# Substitutions in a minibinder against UPF0122 protein DHG49_02870

The target is UPF0122 protein DHG49_02870 from Eubacteriales.

Target sequence: MDAKIDAMEITRLKDVYGALLTDRQAEMLSLFYDFDNSLSEIAEQYGVSRQAVRDVIERAKVQLAELEVKLGFAKKIAETLEICKRLRTSYRERDDAAALAETLEAVWEKKNGIVFGTQ

Starting binder sequence: EFEELLRRALEEFRAEARRRLRRARRRGGGDEEDDEEEKIAIMKQLLASFARRFIRNVRRLLDRKEEEEQ

Backbone model:
């Protein structure tokens, strides 16, 4: 398992789905992935075994991954950020900006049941 | 400017999600399966609101920049 790639992916998922985790899950994930605490350091802080900390973190990771498979919101937000970057460089080209705005609406319209007005 | 609109909208989304999901947890009691479906529905609602508001603000910003060039 590549811990660096996991940390980036976990941070992305926490930014979207973190409110669905318990406070304990969210804090342990942050300590482990954002602050590079070891399992032993976290266990000492919470007064629990190292294995108990690992179990909480792994369950939280599984929950985040399942939410993203089901909902796909973190991917949509990443796509949205890329469109924002293109808009910053292309906003003066009217046809390009209009096409990017339509692409942005399409990212969010299906799956989510969102309908944008006709104008 | 567009990236800052996104960052602000996401911050608002995260704050509202924390508020709404804590309220739902208290109302749900102990039935985790029903709570999970309700929490997912709340999340979908909040992200829909985020997307509508953000895209509206993007279109408004594009309109403002066009006016500045005239």
């Amino acid at each position: 398992m590549d811990a660096k790639i996991d940390a980036m992916e976990i941070t992305r998922l926490k930014d979207v789905y973190g409110a669905l985790l318990t406070d304990r899950q969210a804090e342990m994930l942050s300590l482990f992935y954002d602050f590079d605490n070891s399992l032993s350091e976290i266990a000492e802080q919470y007064g629990v075994s190292r294995q108990a900390v690992r179990d909480v973190i792994e369950r939280a990771k599984v929950q985040l991954a399942e939410l993203e498979v089901k909902l796909g919101f973190a991917k949509k937000i990443a796509e949205t950020l890329e469109i924002c970057k293109r808009l910053r460089t292309s906003y003066r080209e009217r046809d390009d900006a209009a096409a990017l705005a339509e692409t942005l609406e399409a990212v969010w319209e299906k799956k989510n049941g969102i309908v944008f007005g006709t104008q | 400017e567009f990236e800052e609109l996104l960052r602000r909208a996401l911050e608002e989304f995260r704050a509202e999600a924390r508020r709404r999901l804590r309220r739902a947890r208290r109302r749900g009691g102990g039935d985790e399966e029903d709570d999970e479906e309700e929490k997912i529905a709340i999340m979908k609602q909040l992200l829909a609101s985020f997307a509508r508001r953000f895209i509206r603000n993007v279109r408004r910003l594009l309109d403002r920049k066009e006016e500045e060039e005239q």

All structures and binding effects described here are computed predictions, not measurements.

## L10->F, A17->H, R22->V

With L10->F, A17->H and R22->V, association is predicted to deteriorate, so the starting design remains the parent, the best design so far. In the binder's first helix, F10 keeps the leucine's contact with target I77 and adds D15 and V16. H17 settles against target A19 and L20, while V22 loses a marginal contact with target D23. Binder F13 and L21 lose contacts with target V16 and L20, respectively, suggesting that the larger rings displace existing packing.

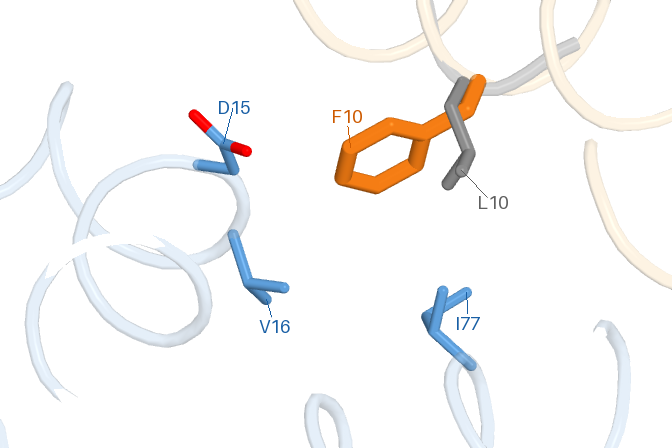
Binder L10->F with target D15, V16 and I77, showing the old side chain in gray, the new one in orange and target residues in blue. Dashes in these pictures mark polar contacts in a single prediction; a bond that most other predictions lack is treated as absent in the text.

## R18->H, M43->A, L47->Y

The expectation is that R18->H, M43->A and L47->Y greatly weaken binding. In the second helix, M43 lies against target Y17, L20 and F73, but alanine reaches only F73. Y47 extends the leucine's packing on target F73 and W108 and hydrogen-bonds to K76 and the W108 backbone. H18 stays peripheral. The new bonds may not compensate for lost hydrophobic packing at position 43.

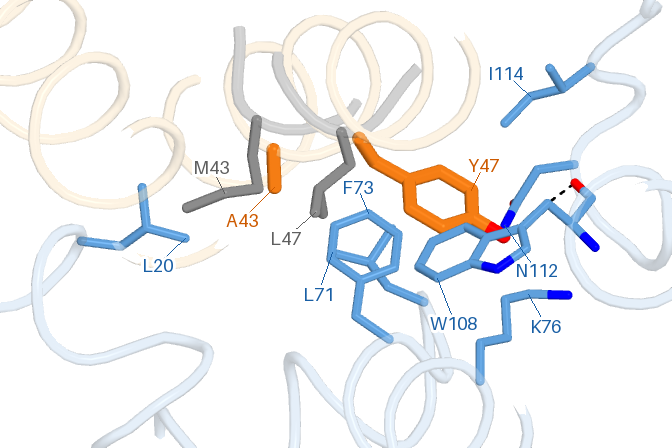
Binder L47->Y and M43->A with target L20, F73, K76 and W108.

## K44->S, R52->K, R59->G

Against the parent, K44->S, R52->K and R59->G are predicted to give a much poorer binder. Serine gives up the packing of K44 on target F73, while K52 keeps the contact with target I114 and adds F116. G59 removes the salt bridge to target E105 and may also loosen the helix, both plausible costs.

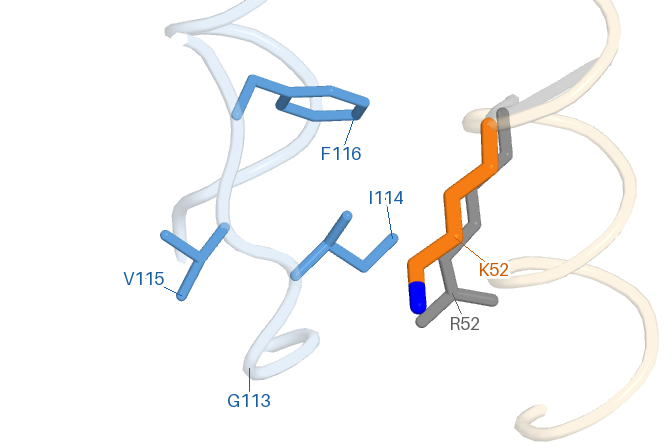
Binder R52->K with target I114 and F116.

## M43->Y, A51->W

With M43->Y and A51->W, modelled association deteriorates sharply. Y43 retains the methionine's partners and hydrogen-bonds to the backbone of target V16. A51 rests on target W108, and tryptophan also reaches L104 and F116. However, binder A48 and I55 lose target I114 and F116, respectively, and binder F13 loses V16. The added bulk may crowd the interface.

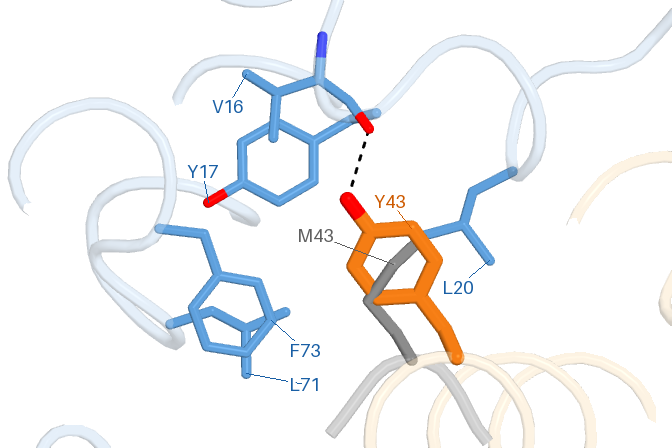
Binder M43->Y with target V16, Y17, L20 and F73.

## F13->E, R52->I, E66->M

F13->E, R52->I and E66->M are expected to weaken binding severely, and the complex cannot be modelled reliably. In the parent, these positions pack on target V16, pack on I114 and form a salt bridge with R94, respectively. A charge beside the nonpolar V16 could be costly, but the new contacts are unknown.

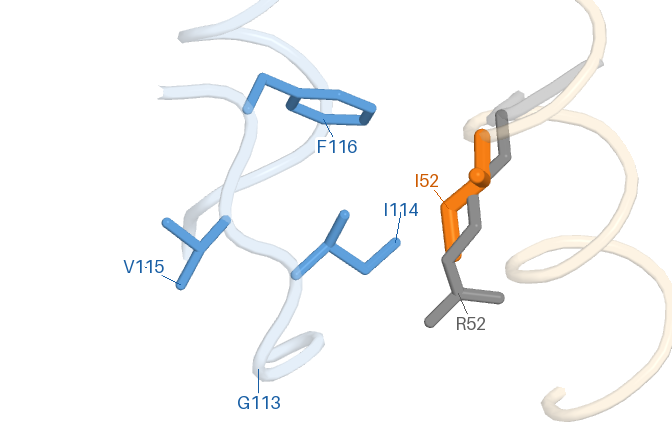
Binder R52->I with target I114 and F116.

## F54->M, E66->V

Relative to the parent, F54->M and E66->V yield a poorer predicted binder. The F54 ring spans target T80, C84 and L104, whereas methionine misses C84. V66 cannot form the salt bridge and only grazes target Y91 and R94. Reduced nonpolar coverage and the lost polar partner could each contribute.

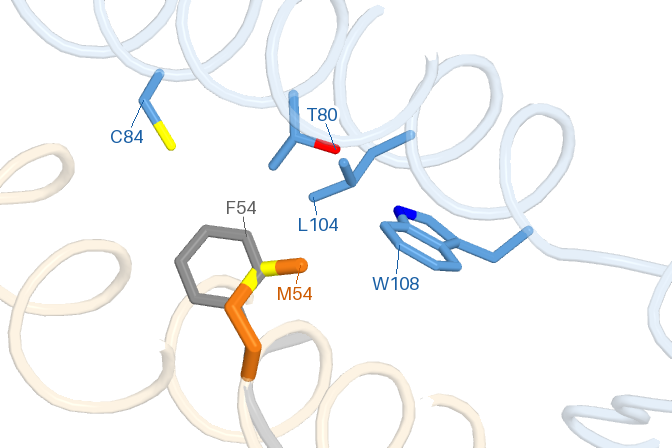
Binder F54->M with target T80, C84 and L104.

## E3->Y, M43->W

With E3->Y and M43->W, predicted association falls steeply, and no dependable binding geometry emerges. Tyrosine lacks the charge that pairs E3 with target R88. Tryptophan may be too large for the methionine's site among target Y17, L20 and F73, although neither explanation can be checked structurally.

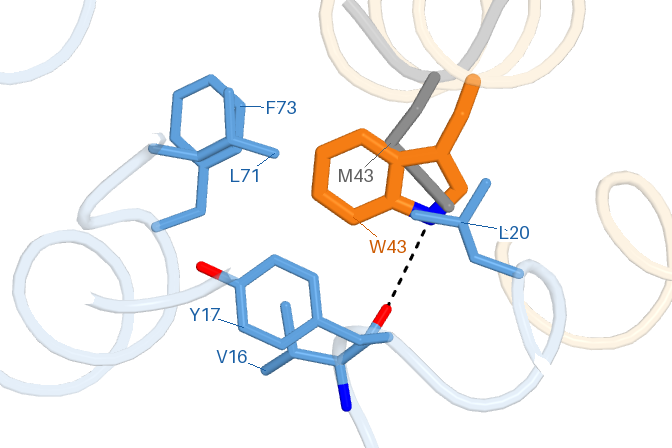
Binder M43->W with target Y17, L20 and F73.

## R14->H, R52->V, E66->D

The calculations suggest that R14->H, R52->V and E66->D weaken binding substantially. H14 exchanges packing on target D15 for a hydrogen bond to its backbone, and position 52 shifts from target I114 to F116. D66 keeps the negative charge but loses the salt bridge to target R94, presumably because it is one carbon shorter.

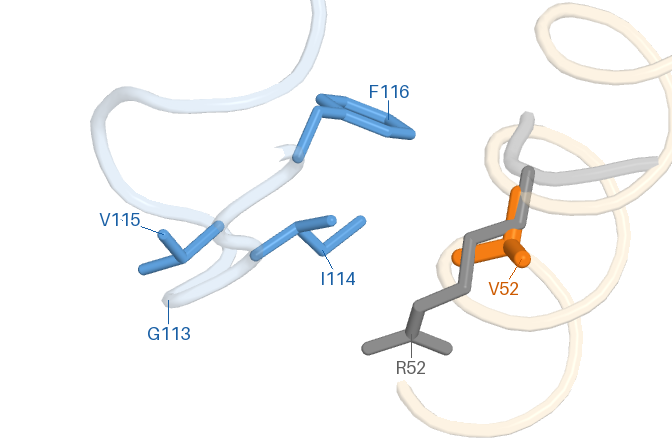
Binder R52->V with target I114 and F116.

## E3->R, K44->R, I55->L

Compared with the parent, E3->R, K44->R and I55->L are predicted to leave a far poorer binder, whose placement is uncertain. Charge reversal at position 3 could introduce repulsion from target K85 and R88. The other substitutions are conservative, but reshape side chains that rest on target F73 (position 44) and L104, E105 and F116 (position 55).

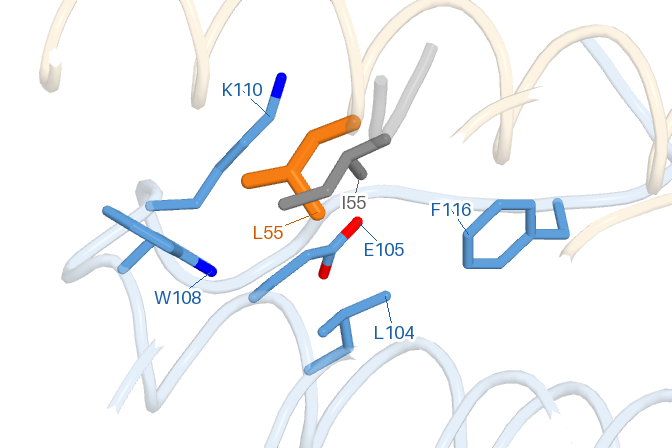
Binder I55->L with target L104, E105 and F116.

## F2->L, E69->L

With F2->L and E69->L, computed association deteriorates markedly, and the model cannot dock the binder with confidence. The parent's F2 covers target C84, L87, R88 and Y91, a patch that leucine may be too small to span. Leucine at position 69 cannot reproduce the salt bridge to target R92.

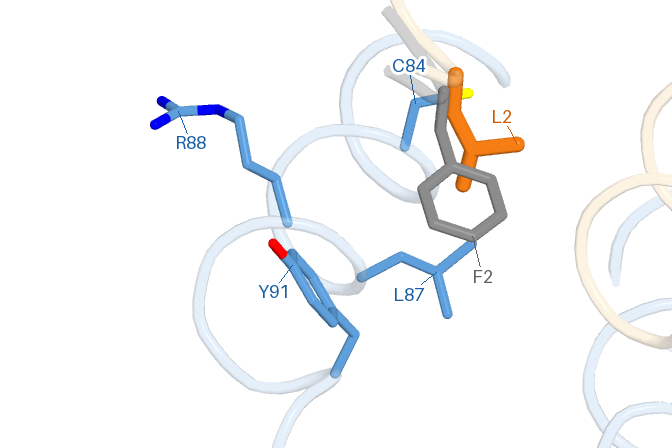
Binder F2->L with target C84, L87, R88 and Y91.

## K44->F, F54->L

K44->F and F54->L are expected to weaken binding greatly, with no trustworthy arrangement of the complex. Position 44 gains a rigid ring where a flexible lysine lies on target F73. Position 54 loses its ring and, as with methionine, may cover target T80, C84 and L104 less completely.

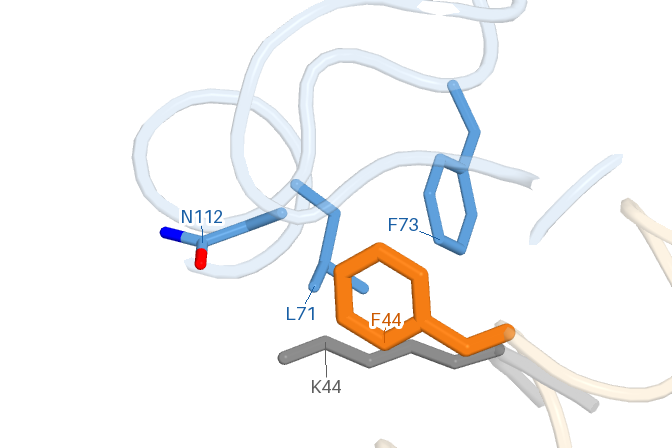
Binder K44->F with target L71, F73 and N112.

## L47->I, A48->I, L62->E

Against the parent, L47->I, A48->I and L62->E make a much poorer predicted binder. I47 keeps target F73 but trades W108 for L71, while I48 retains target I114. E62 keeps target A97 and hydrogen-bonds to the A98 backbone, but abandons L87 and Y91. A carboxylate probably suits this largely nonpolar patch less well than leucine.

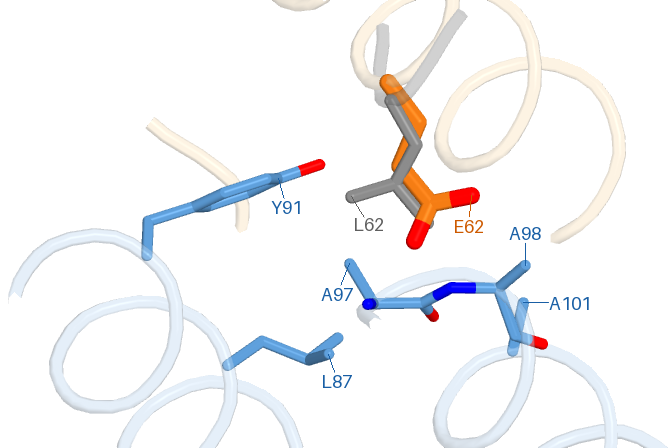
Binder L62->E with target L87, Y91, A97 and A98.

## E3->Q, A17->E, I40->V

With E3->Q, A17->E and I40->V, association is predicted to deteriorate severely, and the binding mode is unresolved. Glutamine preserves the size of E3 but removes the charge facing target R88. E17 introduces a charge near target A19, and valine shortens a side chain that packs on target L67 and L71. Their separate effects are unknown.

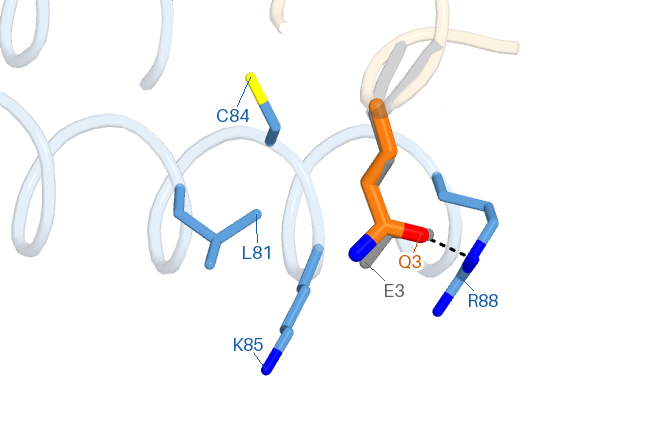
Binder E3->Q with target K85 and R88.

## A17->Q, A48->G, R52->A

The prediction is that A17->Q, A48->G and R52->A weaken binding considerably. Q17 turns a glancing contact with target A19 into packing and hydrogen-bonds to the backbone of target V16. Both A48 and R52 pack on target I114, but G48 only brushes it and A52 meets G117 instead. Trimming both may leave this segment of the target poorly supported.

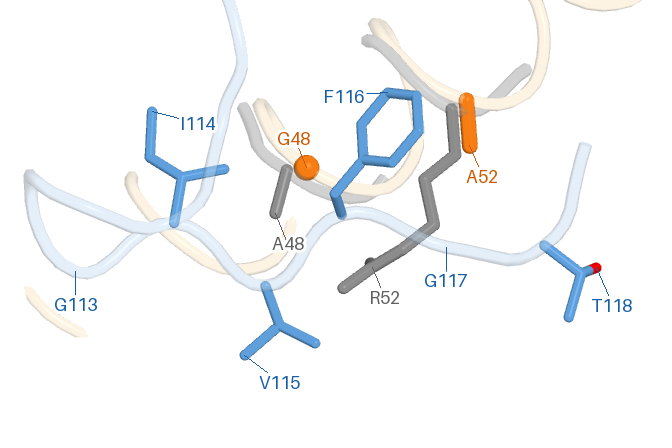
Binder R52->A and A48->G with target I114, V115 and G117.

## L21->I, A51->G

Relative to the parent, L21->I and A51->G are predicted to give a better binder, and this mutant becomes the new parent. I21 keeps target A19 and L20, while G51 has only slight contact with target W108, on which alanine packs. Binder R25 gains a hydrogen bond to the backbone of target L20, and binder E3 and F50 reach target C84 and I77, respectively. Some packing on target F73, I114 and F116 is lost. Removing a methyl group may let the helix reseat, consistent with the possible crowding by W51, but neither substitution is tested alone.

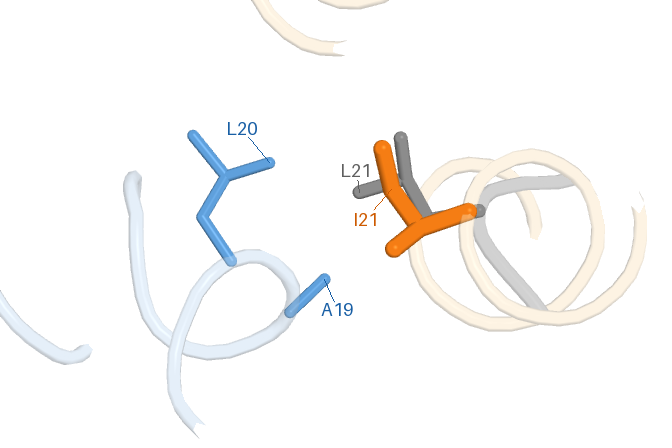
Binder L21->I with target A19 and L20.

## M43->N, L47->V, E69->D

With M43->N, L47->V and E69->D, modelled association deteriorates sharply from that of the new parent, which is kept. The polar N43 retains target L20 but trades Y17 for L71. V47 keeps target F73 and loses W108, and D69 loses the salt bridge to target R92. All three side chains are shorter, so insufficient reach is a plausible common cause.

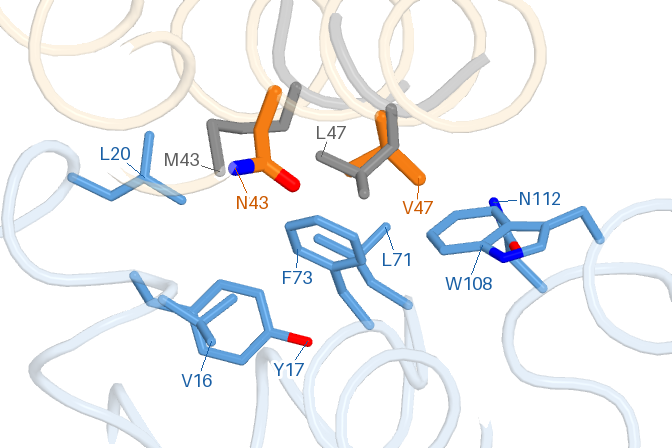
Binder M43->N and L47->V with target Y17, L20, F73 and W108.

## K44->R, L62->E

K44->R and L62->E are expected to weaken binding greatly. R44 keeps the lysine's contact with target L71 and hydrogen-bonds to the backbone of target K70. E62 leaves target L87 and only skims A97 and A101, and the salt bridge from binder E66 to target R94 disappears. This again suggests a poor fit for a charge at position 62.

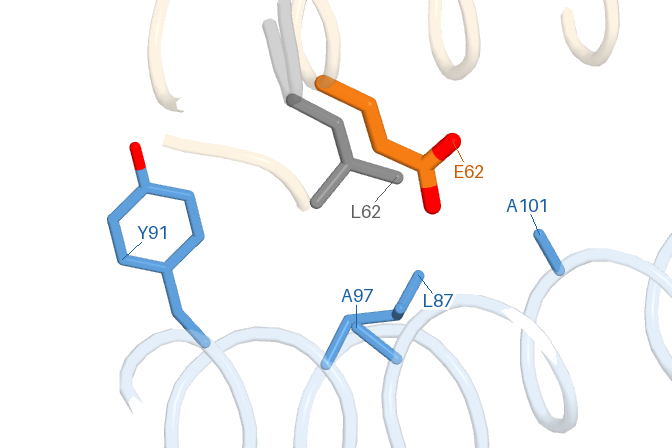
Binder L62->E with target L87, A97 and A101.

## E36->R, K39->E, E66->Q

Against the parent, E36->R, K39->E and E66->Q yield a better predicted binder and are carried forward. Position 36 remains marginal near target L67, and position 39 still packs on target L20. Q66 replaces the salt bridge with packing and a hydrogen bond to target R94, plus a hydrogen bond to the Y91 backbone. Glutamine keeps glutamate's reach and can also donate hydrogen bonds, which may help. Binder R18 gains a salt bridge to target D23, binder L62 shifts from target L87 to Y91 and A97, and binder I40 loses target L71. The gain cannot be assigned to one substitution.

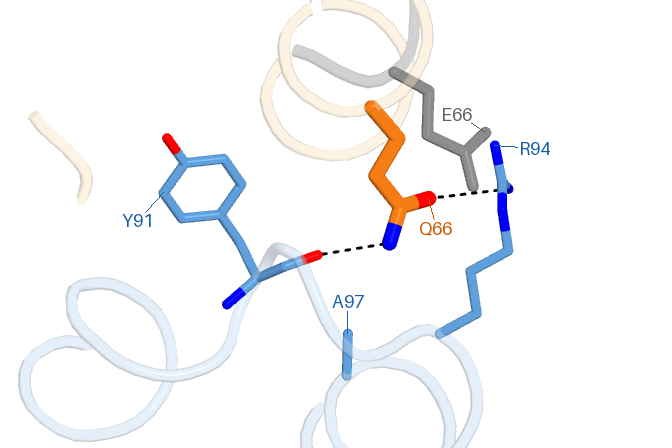
Binder E66->Q with target Y91, R94 and A97.

## Resulting design

The best design combines L21->I, E36->R, K39->E, A51->G and E66->Q. It is predicted to bind better than the starting design, with a confidently modelled interface.

Its sequence: EFEELLRRALEEFRAEARRRIRRARRRGGGDEEDDREEEIAIMKQLLASFGRRFIRNVRRLLDRKQEEEQ

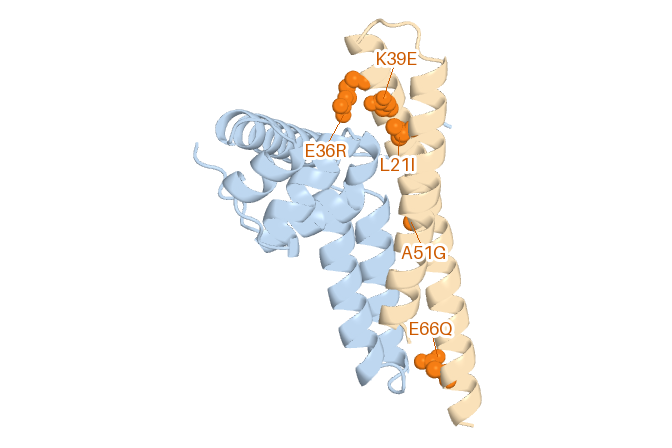
The whole final complex, with the target in pale blue, the binder in pale orange and side chains that differ from the start as orange spheres.

## What the target wants from a binder

Every mutant combines substitutions, so preferences at single positions are inferences. The predictions favor a hydrophobic face with aromatic rings at binder position 2, against target C84, L87, R88 and Y91, and at position 54, against T80, C84 and L104. They favor retaining binder M43 on target Y17 and L20, L47 on F73 and W108, I55 on L104 and W108, and L62 on Y91 and A97. Binder L6, L10, F13, I21, F50 and V58 extend this face. Beside target W108, position 51 appears to need a very small residue.

Around this core, the predictions favor long polar side chains: binder E3 facing target R88, R59 facing E105, E69 facing R92 and Q66 facing Y91 and R94. They also favor leaving K44 and R52 unchanged, although the contacts do not clearly explain why.

The changes to avoid, on these predictions, are large rings at positions 43 and 51, smaller side chains at 2, 43 and 54, a negative charge at 62, loss of the acid at 3 and shortened side chains at 66 and 69.